Nanobody variants against a WGR domain-containing protein

The target, a WGR domain-containing protein from Bacteroidota: MDRYRINFVCNKLPDQKTGLSGFKVGENYEGRAFNGLFEINAKWGSGNESKLISKSLFDEYFELVQENQYVKNSA

The starting nanobody, numbered sequentially along the chain: QVQLQESGGGLVQAGGSLRLSCTYSGQTANLFLMGWFRQAPGKERETVATISIGSGIAQYADAVKGRFTISRDNAKDTVYLEMNSLKPEDTAVYYCASFSFFSPDVVDINWGQGTQVTVSS

This is the structural model for those sequences.
């Protein structure tokens, strides 16, 4: 499972029922992408939890900032 | 929600063996997968082995196949990583992780604190 660092922006506050909390509209965040899934946390590195979500759910609330810099994979 | 406690790391000579343990507790009703991951200095964290809670099916990274075995003791809520024929390139911090459904589209990942494994030549 190759994990890639991503940067993304929150375009819309996630519905509370998703469990995706702590995000602010317009703010940039770091996460990881792998196998078509997104590993995210509003406060990356501050706890032992993260959320793994589908692309469709990610696209509902978030947008990648600089996707091309993570496409090349040497191993 | 899920609490993890790792143990068993240490210093070992090449060719040696170690057994890592990870005890899980808390809200485990939706837990479906446990795994061991590792991170060597300057590298991204990578999958070592996973085990499905329901089926018991294990998956391994190619680099550890035939040398490492993941197993689970349901009575003790513990997952083990038996590491044999250790090599210097296995040196890393090893993390236990739990995977629980929060919803059909959202998985909660809980990471352990990590345990250092150092393999000397």
């Amino acid at each position: 499972m190759d994990r890639y660092r991503i940067n993304f922006v929150c375009n819309k506050l996630p519905d509370q029922k998703t469990g995706l909390s702590g995000f602010k509209v317009g703010e940039n965040y770091e996460g990881r992408a792998f196998n078509g899934l997104f590993e995210i946390n509003a406060k990356w590195g501050s706890g032992n939890e993260s959320k793994l979500i589908s692309k469709s759910l990610f696209d509902e609330y978030f947008e990648l900032v600089q996707e091309n810099q993570y496409v090349k994979n040497s191993a | 929600q899920v609490q993890l406690q790792e143990s068993g790391g240490g210093l070992v000579q090449a060719g040696g063996s170690l057994r890592l343990s990870c005890t899980y507790s808390g809200q485990t009703a939706n837990l479906f997968l446990m795994g061991w991951f590792r991170q060597a200095p300057g590298k991204e964290r990578e999958t070592v082995a996973t085990i499905s809670i329901g089926s018991g099916i294990a998956q391994y990274a190619d680099a550890v196949k035939g040398r490492f075995t993941i197993s689970r003791d349901n009575a003790k809520d513990t997952v083990y990583l038996e590491m044999n024929s250790l090599k210097p390139e296995d040196t890393a911090v090893y993390y236990c992780a739990s995977f629980s459904f929060f919803s059909p589209d959202v998985v909660d990942i809980n990471w352990g604190q990590g345990t250092q494994v150092t393999v000397s030549s």

All structures and binding outcomes here are computed predictions, not measurements.

1. Can the V106W/I109L variant out-bind the starting design? No, it is predicted to fall short. In the binder's CDR3 loop, Val106 rests against the target's Lys51 and Ile53, while Ile109 touches the target's Glu39 and Leu52 and forms a backbone hydrogen bond with its Ser50. The variant has no reliable pose. Tryptophan may be too bulky, but either mutation could be responsible.

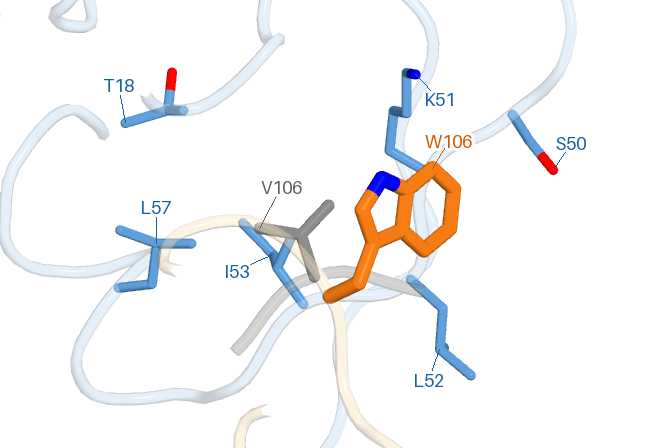
V106W near the target's Lys51, Leu52 and Ile53, with the old side chain gray, the new one orange and target residues blue. In every panel, a dashed line is a polar contact in that particular model; some don't hold up in repeat predictions, and the text doesn't count them.

2. Is F102T/D108L an upgrade? No, it is predicted to be more of a sidegrade. In CDR3, the smaller Thr102 loses the contacts Phe102 makes with the target's Thr18 and Gly19. Leu108 gives up a salt bridge to the target's Lys51 but lies against both Lys51 and Glu49. Gains elsewhere, including a hydrogen bond from the binder's Asp105 to the target's Ser54, may offset the losses.

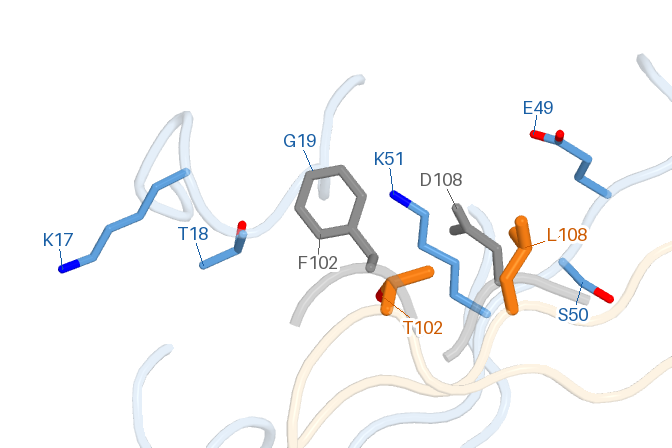
F102T/D108L with the target's Thr18, Gly19, Glu49 and Lys51.

3. Is the D105S/V107I variant's predicted binding stronger or weaker? Neither; about equal. CDR3 position 105 only grazes the target either way. Ile107 keeps valine's backbone hydrogen bond and packing with the target's Leu52, as might be expected of a similar branched side chain. The binder's Phe102 also reaches the target's Lys17, but the starting design remains the running best.

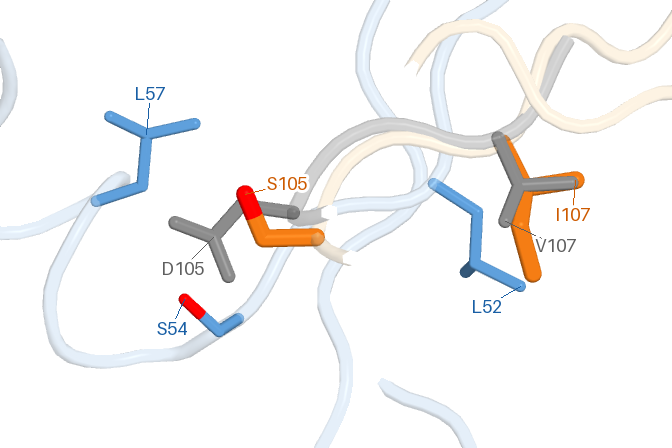
D105S/V107I with the target's Leu52, Ser54 and Leu57.

4. Can you tell whether predicted binding gets worse or better with F102Y/D108Q? Better, most likely. Tyr102 keeps the ring's contacts with the target's Thr18 and Gly19 and adds Lys51. Gln108 trades the salt bridge for hydrogen bonds and packing with both Glu49 and Lys51 on the target. A neutral amide plausibly suits these oppositely charged neighbors, though the credit cannot be split between the mutations. Both enter the running best.

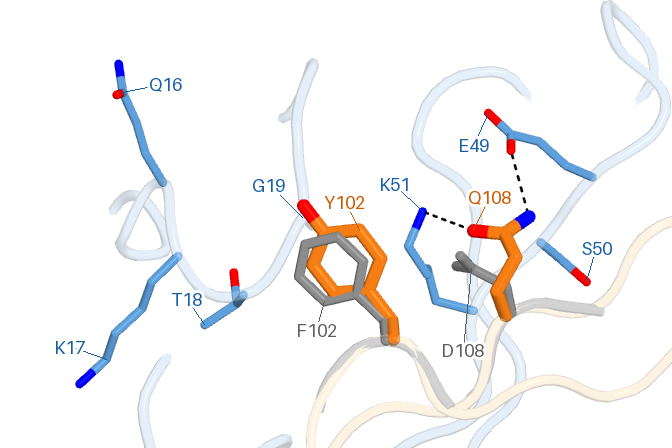
F102Y/D108Q with the target's Thr18, Gly19, Glu49 and Lys51.

5. Can the T50Q/Y102E variant out-bind the running best? No, it falls short in the prediction. In CDR2, Thr50 has no lasting target contact, and Gln50 only brushes the target's Phe34 and Asn35. Glu102 forms a salt bridge with the target's Lys51 but loses the ring's packing, and the binder's Gln108 stops packing on that lysine too. These losses seem to outweigh the gains, which include hydrogen bonds to the target's Ser54.

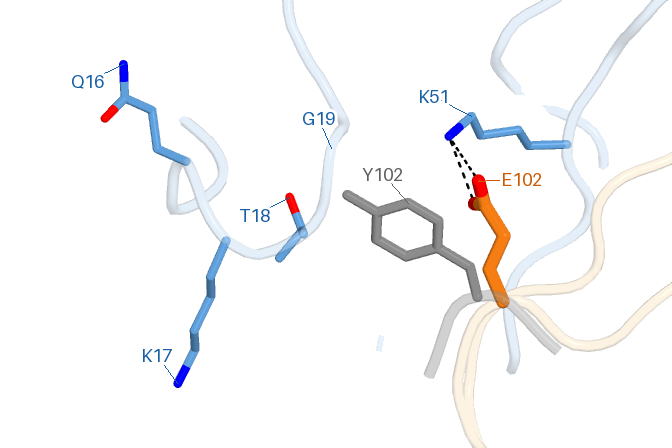
Y102E with the target's Thr18, Gly19 and Lys51.

6. Is Q108K an upgrade? No, it is a predicted downgrade. Lys108 still lies against the target's Glu49 and Lys51 and forms a salt bridge with Glu49, but glutamine's hydrogen bonds to the pair are gone. A positive charge probably suits one neighbor while repelling the other, whereas an amide can partner both.

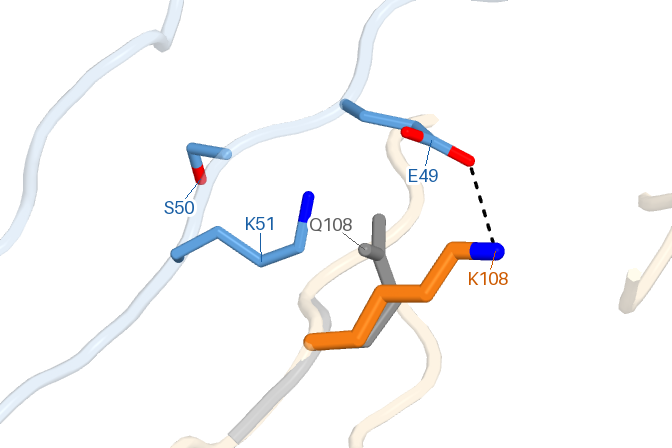
Q108K with the target's Glu49, Ser50 and Lys51.

7. Pick the right word for the V106M variant's predicted binding: stronger or weaker? Weaker, by a wide margin. This single mutation replaces the valine packed against the target's Lys51 and Ile53, and no dependable pose remains. Methionine is also hydrophobic, so the site appears to need valine's compact shape as well as its nonpolar character.

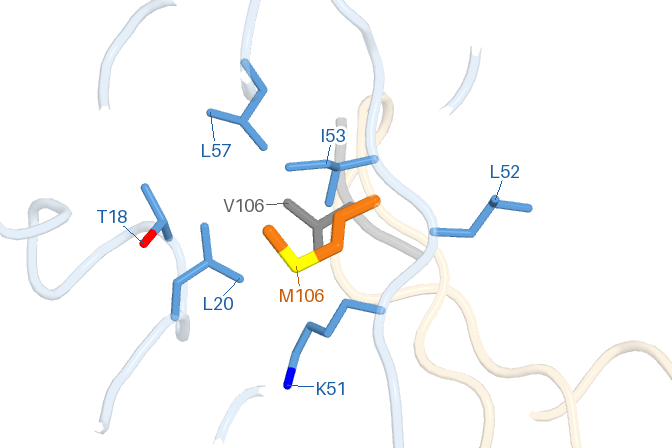
V106M with the target's Thr18, Lys51 and Ile53.

8. Does predicted binding get worse or better with D105E? Better, most likely. Like the aspartate, Glu105 only skims the target's Leu52, Ile53, Ser54 and Leu57, so the local contacts do not explain the gain. Elsewhere, the binder's framework Glu44 adds a salt bridge with the target's Arg3. D105E joins the running best.

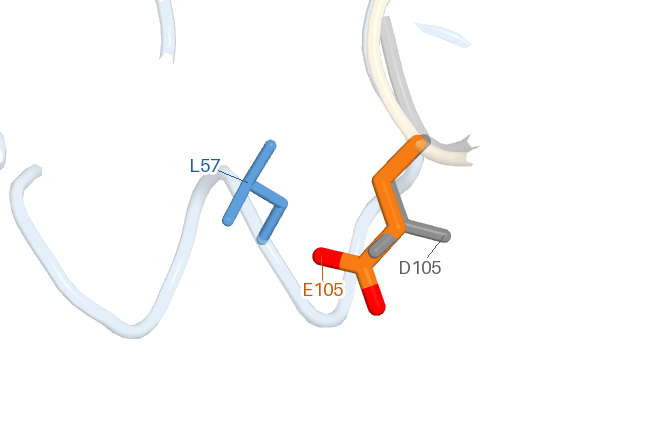
D105E beside the target's Leu57.

9. Can the V106T/I109S variant out-bind the running best? No, it is predicted to fall far short. Val106 sits against the target's Thr18, Lys51 and Ile53, and Ile109 against its Glu39 and Leu52. With hydroxyl groups at both positions, the variant cannot be placed with confidence. Threonine resembles valine in shape, so lost nonpolar contact at either site is a plausible cause.

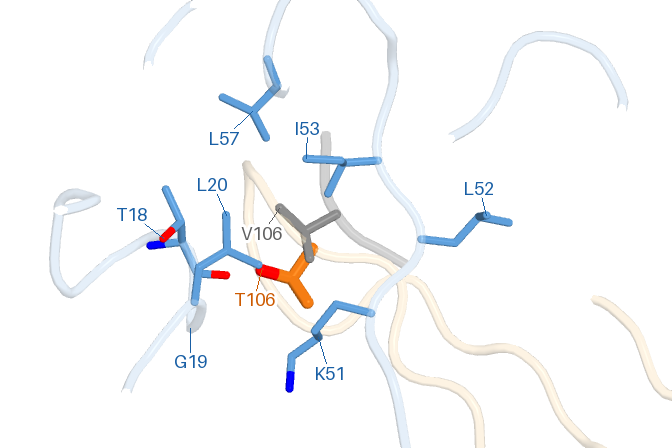
V106T laid onto the earlier design's pose, with the target's Thr18, Lys51 and Ile53.

10. Is Y102E/N110D an upgrade? No, it is a large predicted downgrade. The tyrosine ring that covers the target's Thr18, Gly19 and Lys51 is removed. In CDR3, Asn110 lightly touches the target's Asn48 and Glu49, so an aspartate there could be repelled by the glutamate. No trustworthy pose emerges to test either explanation.

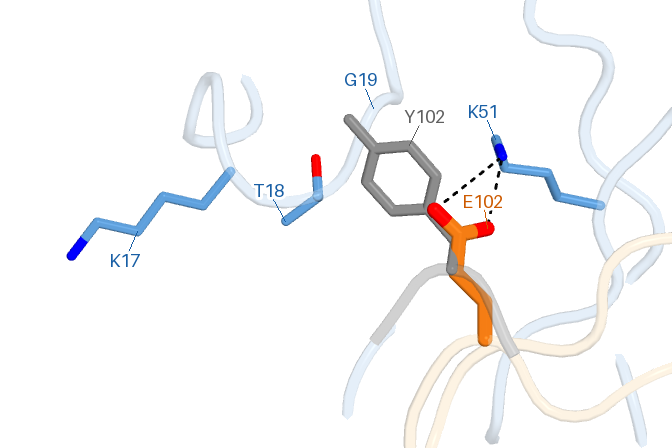
Y102E with the target's Lys17, Thr18, Gly19 and Lys51.

11. Is the I109K/N110Y variant's predicted binding stronger or weaker? Stronger. Lys109 keeps the backbone hydrogen bond to the target's Ser50 and the packing on Leu52, and adds a salt bridge with Glu39. Its long chain appears to serve both a nonpolar and an acidic neighbor. Tyr110 packs against the target's Glu49, which asparagine hardly reaches. Among other shifts, the binder's Arg45 pairs with the target's Glu39 but nears the like-charged Arg32, and the bridge to Arg3 is lost. Both mutations are carried forward.

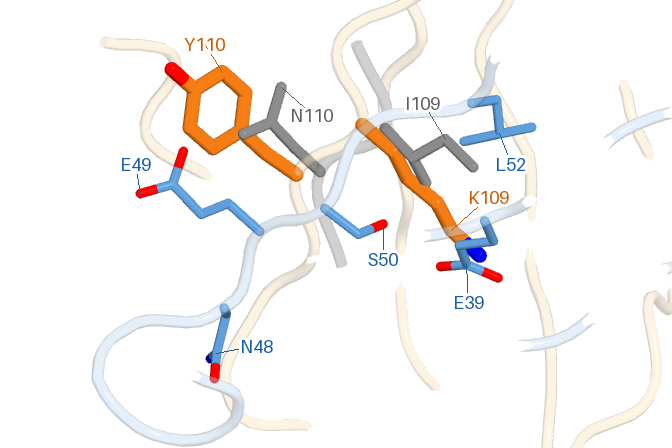
I109K/N110Y with the target's Glu39, Glu49, Ser50 and Leu52.

12. Can you tell whether predicted binding gets worse or better with E105I/Y110K? Much worse, most likely. Ile105 replaces an acid that makes only glancing contact around the target's Ser54, and Lys110 removes the ring lying on the target's Glu49. Lysine might be expected to pair with that glutamate, yet the variant finds no convincing pose. Which mutation matters is unresolved.

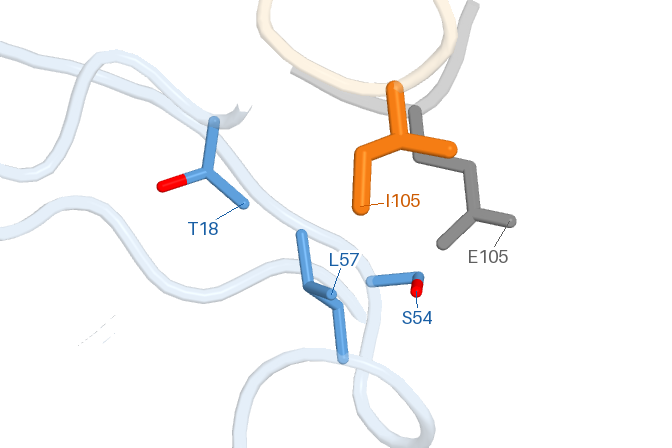
E105I laid onto the earlier design's pose, with the target's Thr18, Ser54 and Leu57.

13. Can the E105D/Y110P variant out-bind the running best? No, the prediction puts it far behind. Asp105 undoes an earlier gain, although designs carrying it do reach a pose, and this variant has no reliable one. Pro110 removes the packing on the target's Glu49 and may distort the backbone between the binder's Lys109 and Trp111, which hydrogen-bond to the target.

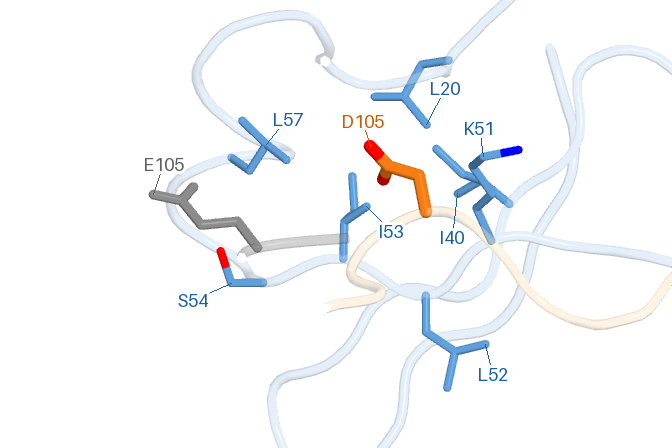
E105D laid onto the earlier design's pose, with the target's Leu52, Ile53, Ser54 and Leu57.

14. Is K109Q/Y110W an upgrade? No, it is a steep predicted downgrade. Gln109 hydrogen-bonds to the target's Glu39 and Ser50 but loses the salt bridge and the packing on Leu52. Trp110 still lies on the target's Glu49, while the binder's framework Trp111 and Gly112 lose hydrogen bonds to the target's Asn48. Either the missing charge or the larger ring could be the cause.

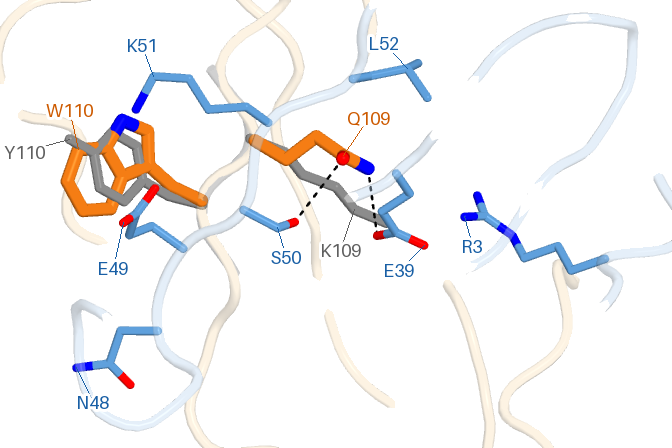
K109Q/Y110W with the target's Glu39, Asn48, Glu49, Ser50 and Leu52.

15. Pick the right word for the F99I/Y102F variant's predicted binding: stronger or weaker? Weaker, and greatly so. In CDR3, Phe99 only brushes the target's Leu52, and Phe102 merely removes the hydroxyl from the ring beside the target's Thr18, Gly19 and Lys51. Even so, the pose becomes uncertain. The starting design accommodates Phe102, so Phe99 may help support the loop, but the contacts do not settle this.

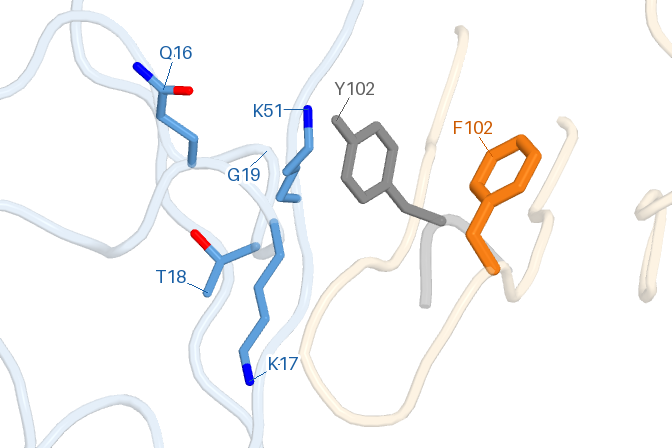
Y102F laid onto the earlier design's pose, with the target's Thr18, Gly19 and Lys51.

16. Does predicted binding get worse or better with V106F/Q108H? Far worse, most likely. Phe106 puts a large ring where valine fits against the target's Thr18, Lys51 and Ile53. His108 replaces an amide that hydrogen-bonds to the target's Glu49, Lys51 and Ser50 backbone. No credible pose results, consistent with a tight site at 106, though histidine may contribute.

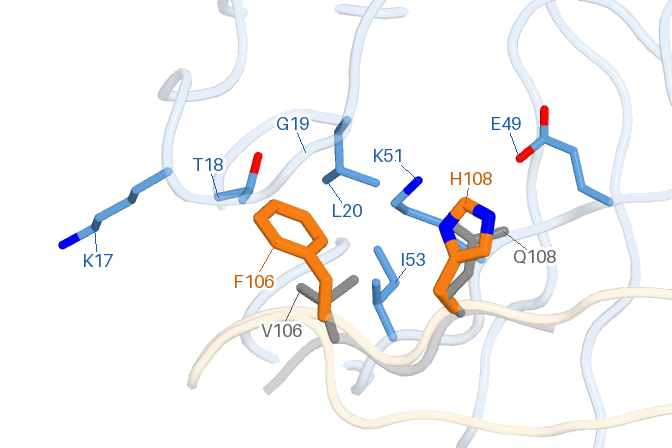
V106F/Q108H laid onto the earlier design's pose, with the target's Thr18, Glu49, Lys51 and Ile53.

17. Can the V107D/K109L variant out-bind the running best? No, it is expected to fall far short. Val107 pairs its backbone with the target's Leu52, and aspartate is both a poor strand former and a poor neighbor for leucine. Leu109 cannot make lysine's salt bridge with the target's Glu39. Either change could explain why no dependable pose is found.

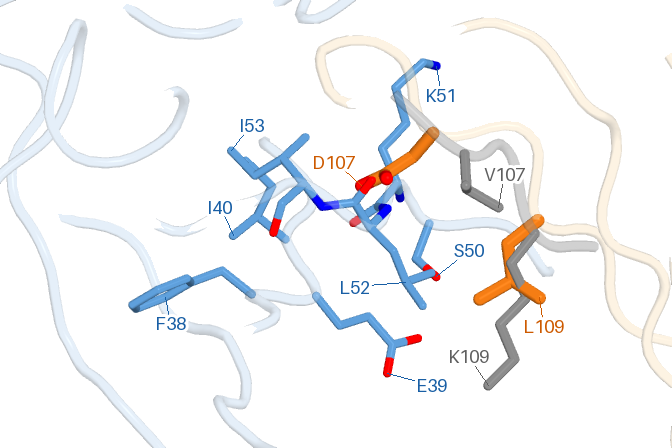
V107D/K109L laid onto the earlier design's pose, with the target's Glu39, Ser50 and Leu52.

18. Is E105D/V106T an upgrade? No, it is a major predicted downgrade, with no secure pose. Asp105 shortens a side chain that scarcely meets the target, while Thr106 brings a hydroxyl to valine's place against the target's Thr18, Lys51 and Ile53. Both tests of threonine here lose the pose, which casts suspicion on it, although neither tests it alone.

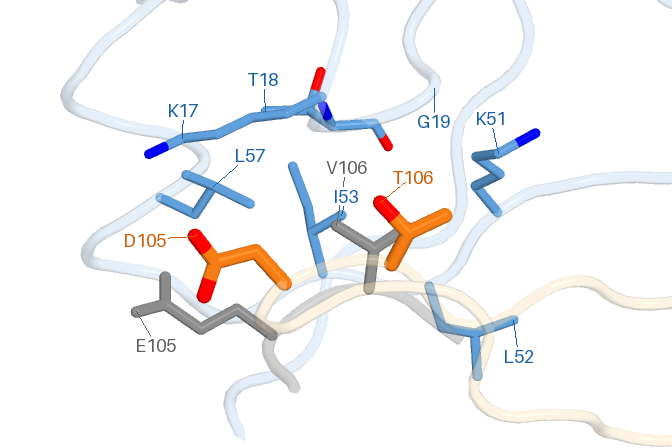
E105D/V106T laid onto the earlier design's pose, with the target's Thr18, Lys51, Ile53 and Leu57.

19. Is the S103Y/V107I variant's predicted binding stronger or weaker? Stronger. In CDR3, Ser103 barely reaches the target's Lys17, whereas Tyr103 packs against both Lys17 and Thr18. Ile107 keeps the backbone hydrogen bond to the target's Leu52, and the binder's Glu105 now packs on and hydrogen-bonds to the target's Ser54. The added ring is a plausible source of the gain, but it is not tested alone. Both mutations are kept.

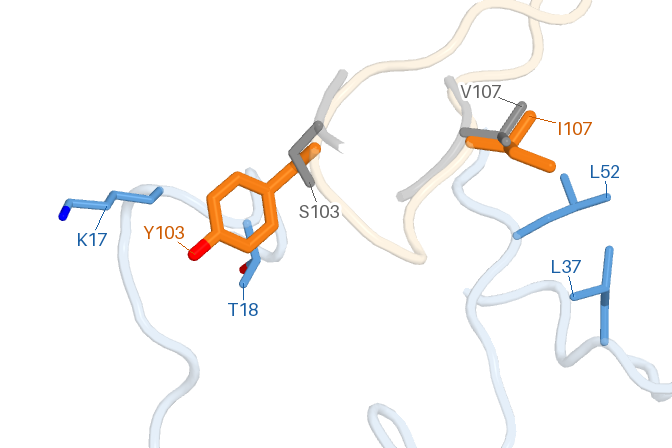
S103Y/V107I with the target's Lys17, Thr18 and Leu52.

The best design overall carries F102Y/S103Y/D105E/V107I/D108Q/I109K/N110Y. It has a confidently modelled interface and is predicted to bind far better than the starting design.

Its sequence: QVQLQESGGGLVQAGGSLRLSCTYSGQTANLFLMGWFRQAPGKERETVATISIGSGIAQYADAVKGRFTISRDNAKDTVYLEMNSLKPEDTAVYYCASFSFYYPEVIQKYWGQGTQVTVSS

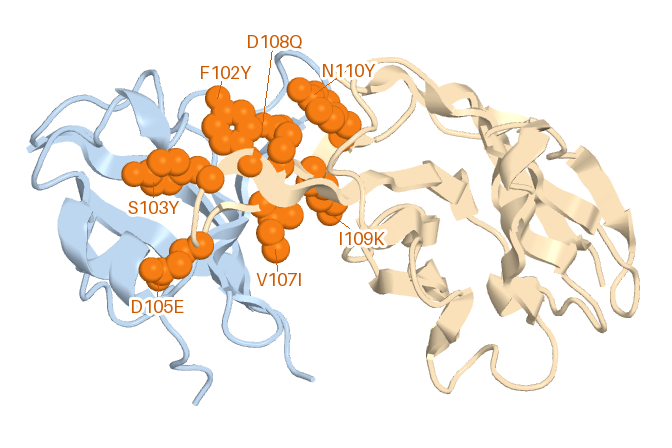
The whole final complex, with the target pale blue, the binder pale orange and side chains that differ from the start as orange spheres.

For this target, the predictions favor a binder that runs along the stretch from Asn48 to Ser54. The binder's Glu105, Ile107, Lys109 and Trp111 form backbone hydrogen bonds with the target's Ser54, Leu52, Ser50 and Asn48, respectively. The framework's Glu44 adds a salt bridge with the target's Arg5.

On the binder, the favored side chains are tyrosines at 102 and 103 over the target's Lys17 to Gly19, glutamate at 105, valine at 106 against the target's Lys51 and Ile53, and a branched hydrophobic residue at 107. They continue with glutamine at 108 between the target's Glu49 and Lys51, lysine at 109 for its Glu39 and Leu52, and tyrosine at 110 on its Glu49.

The predictions argue most directly against methionine at 106 and lysine at 108, each tested alone, and every other replacement of Val106 also appears in a variant that fares worse. Evidence from paired mutations further discourages an acid at 102 or 107, and replacing Phe99, Lys109 or Tyr110. A new salt bridge is not enough to improve predicted binding when it costs packing or hydrogen bonds.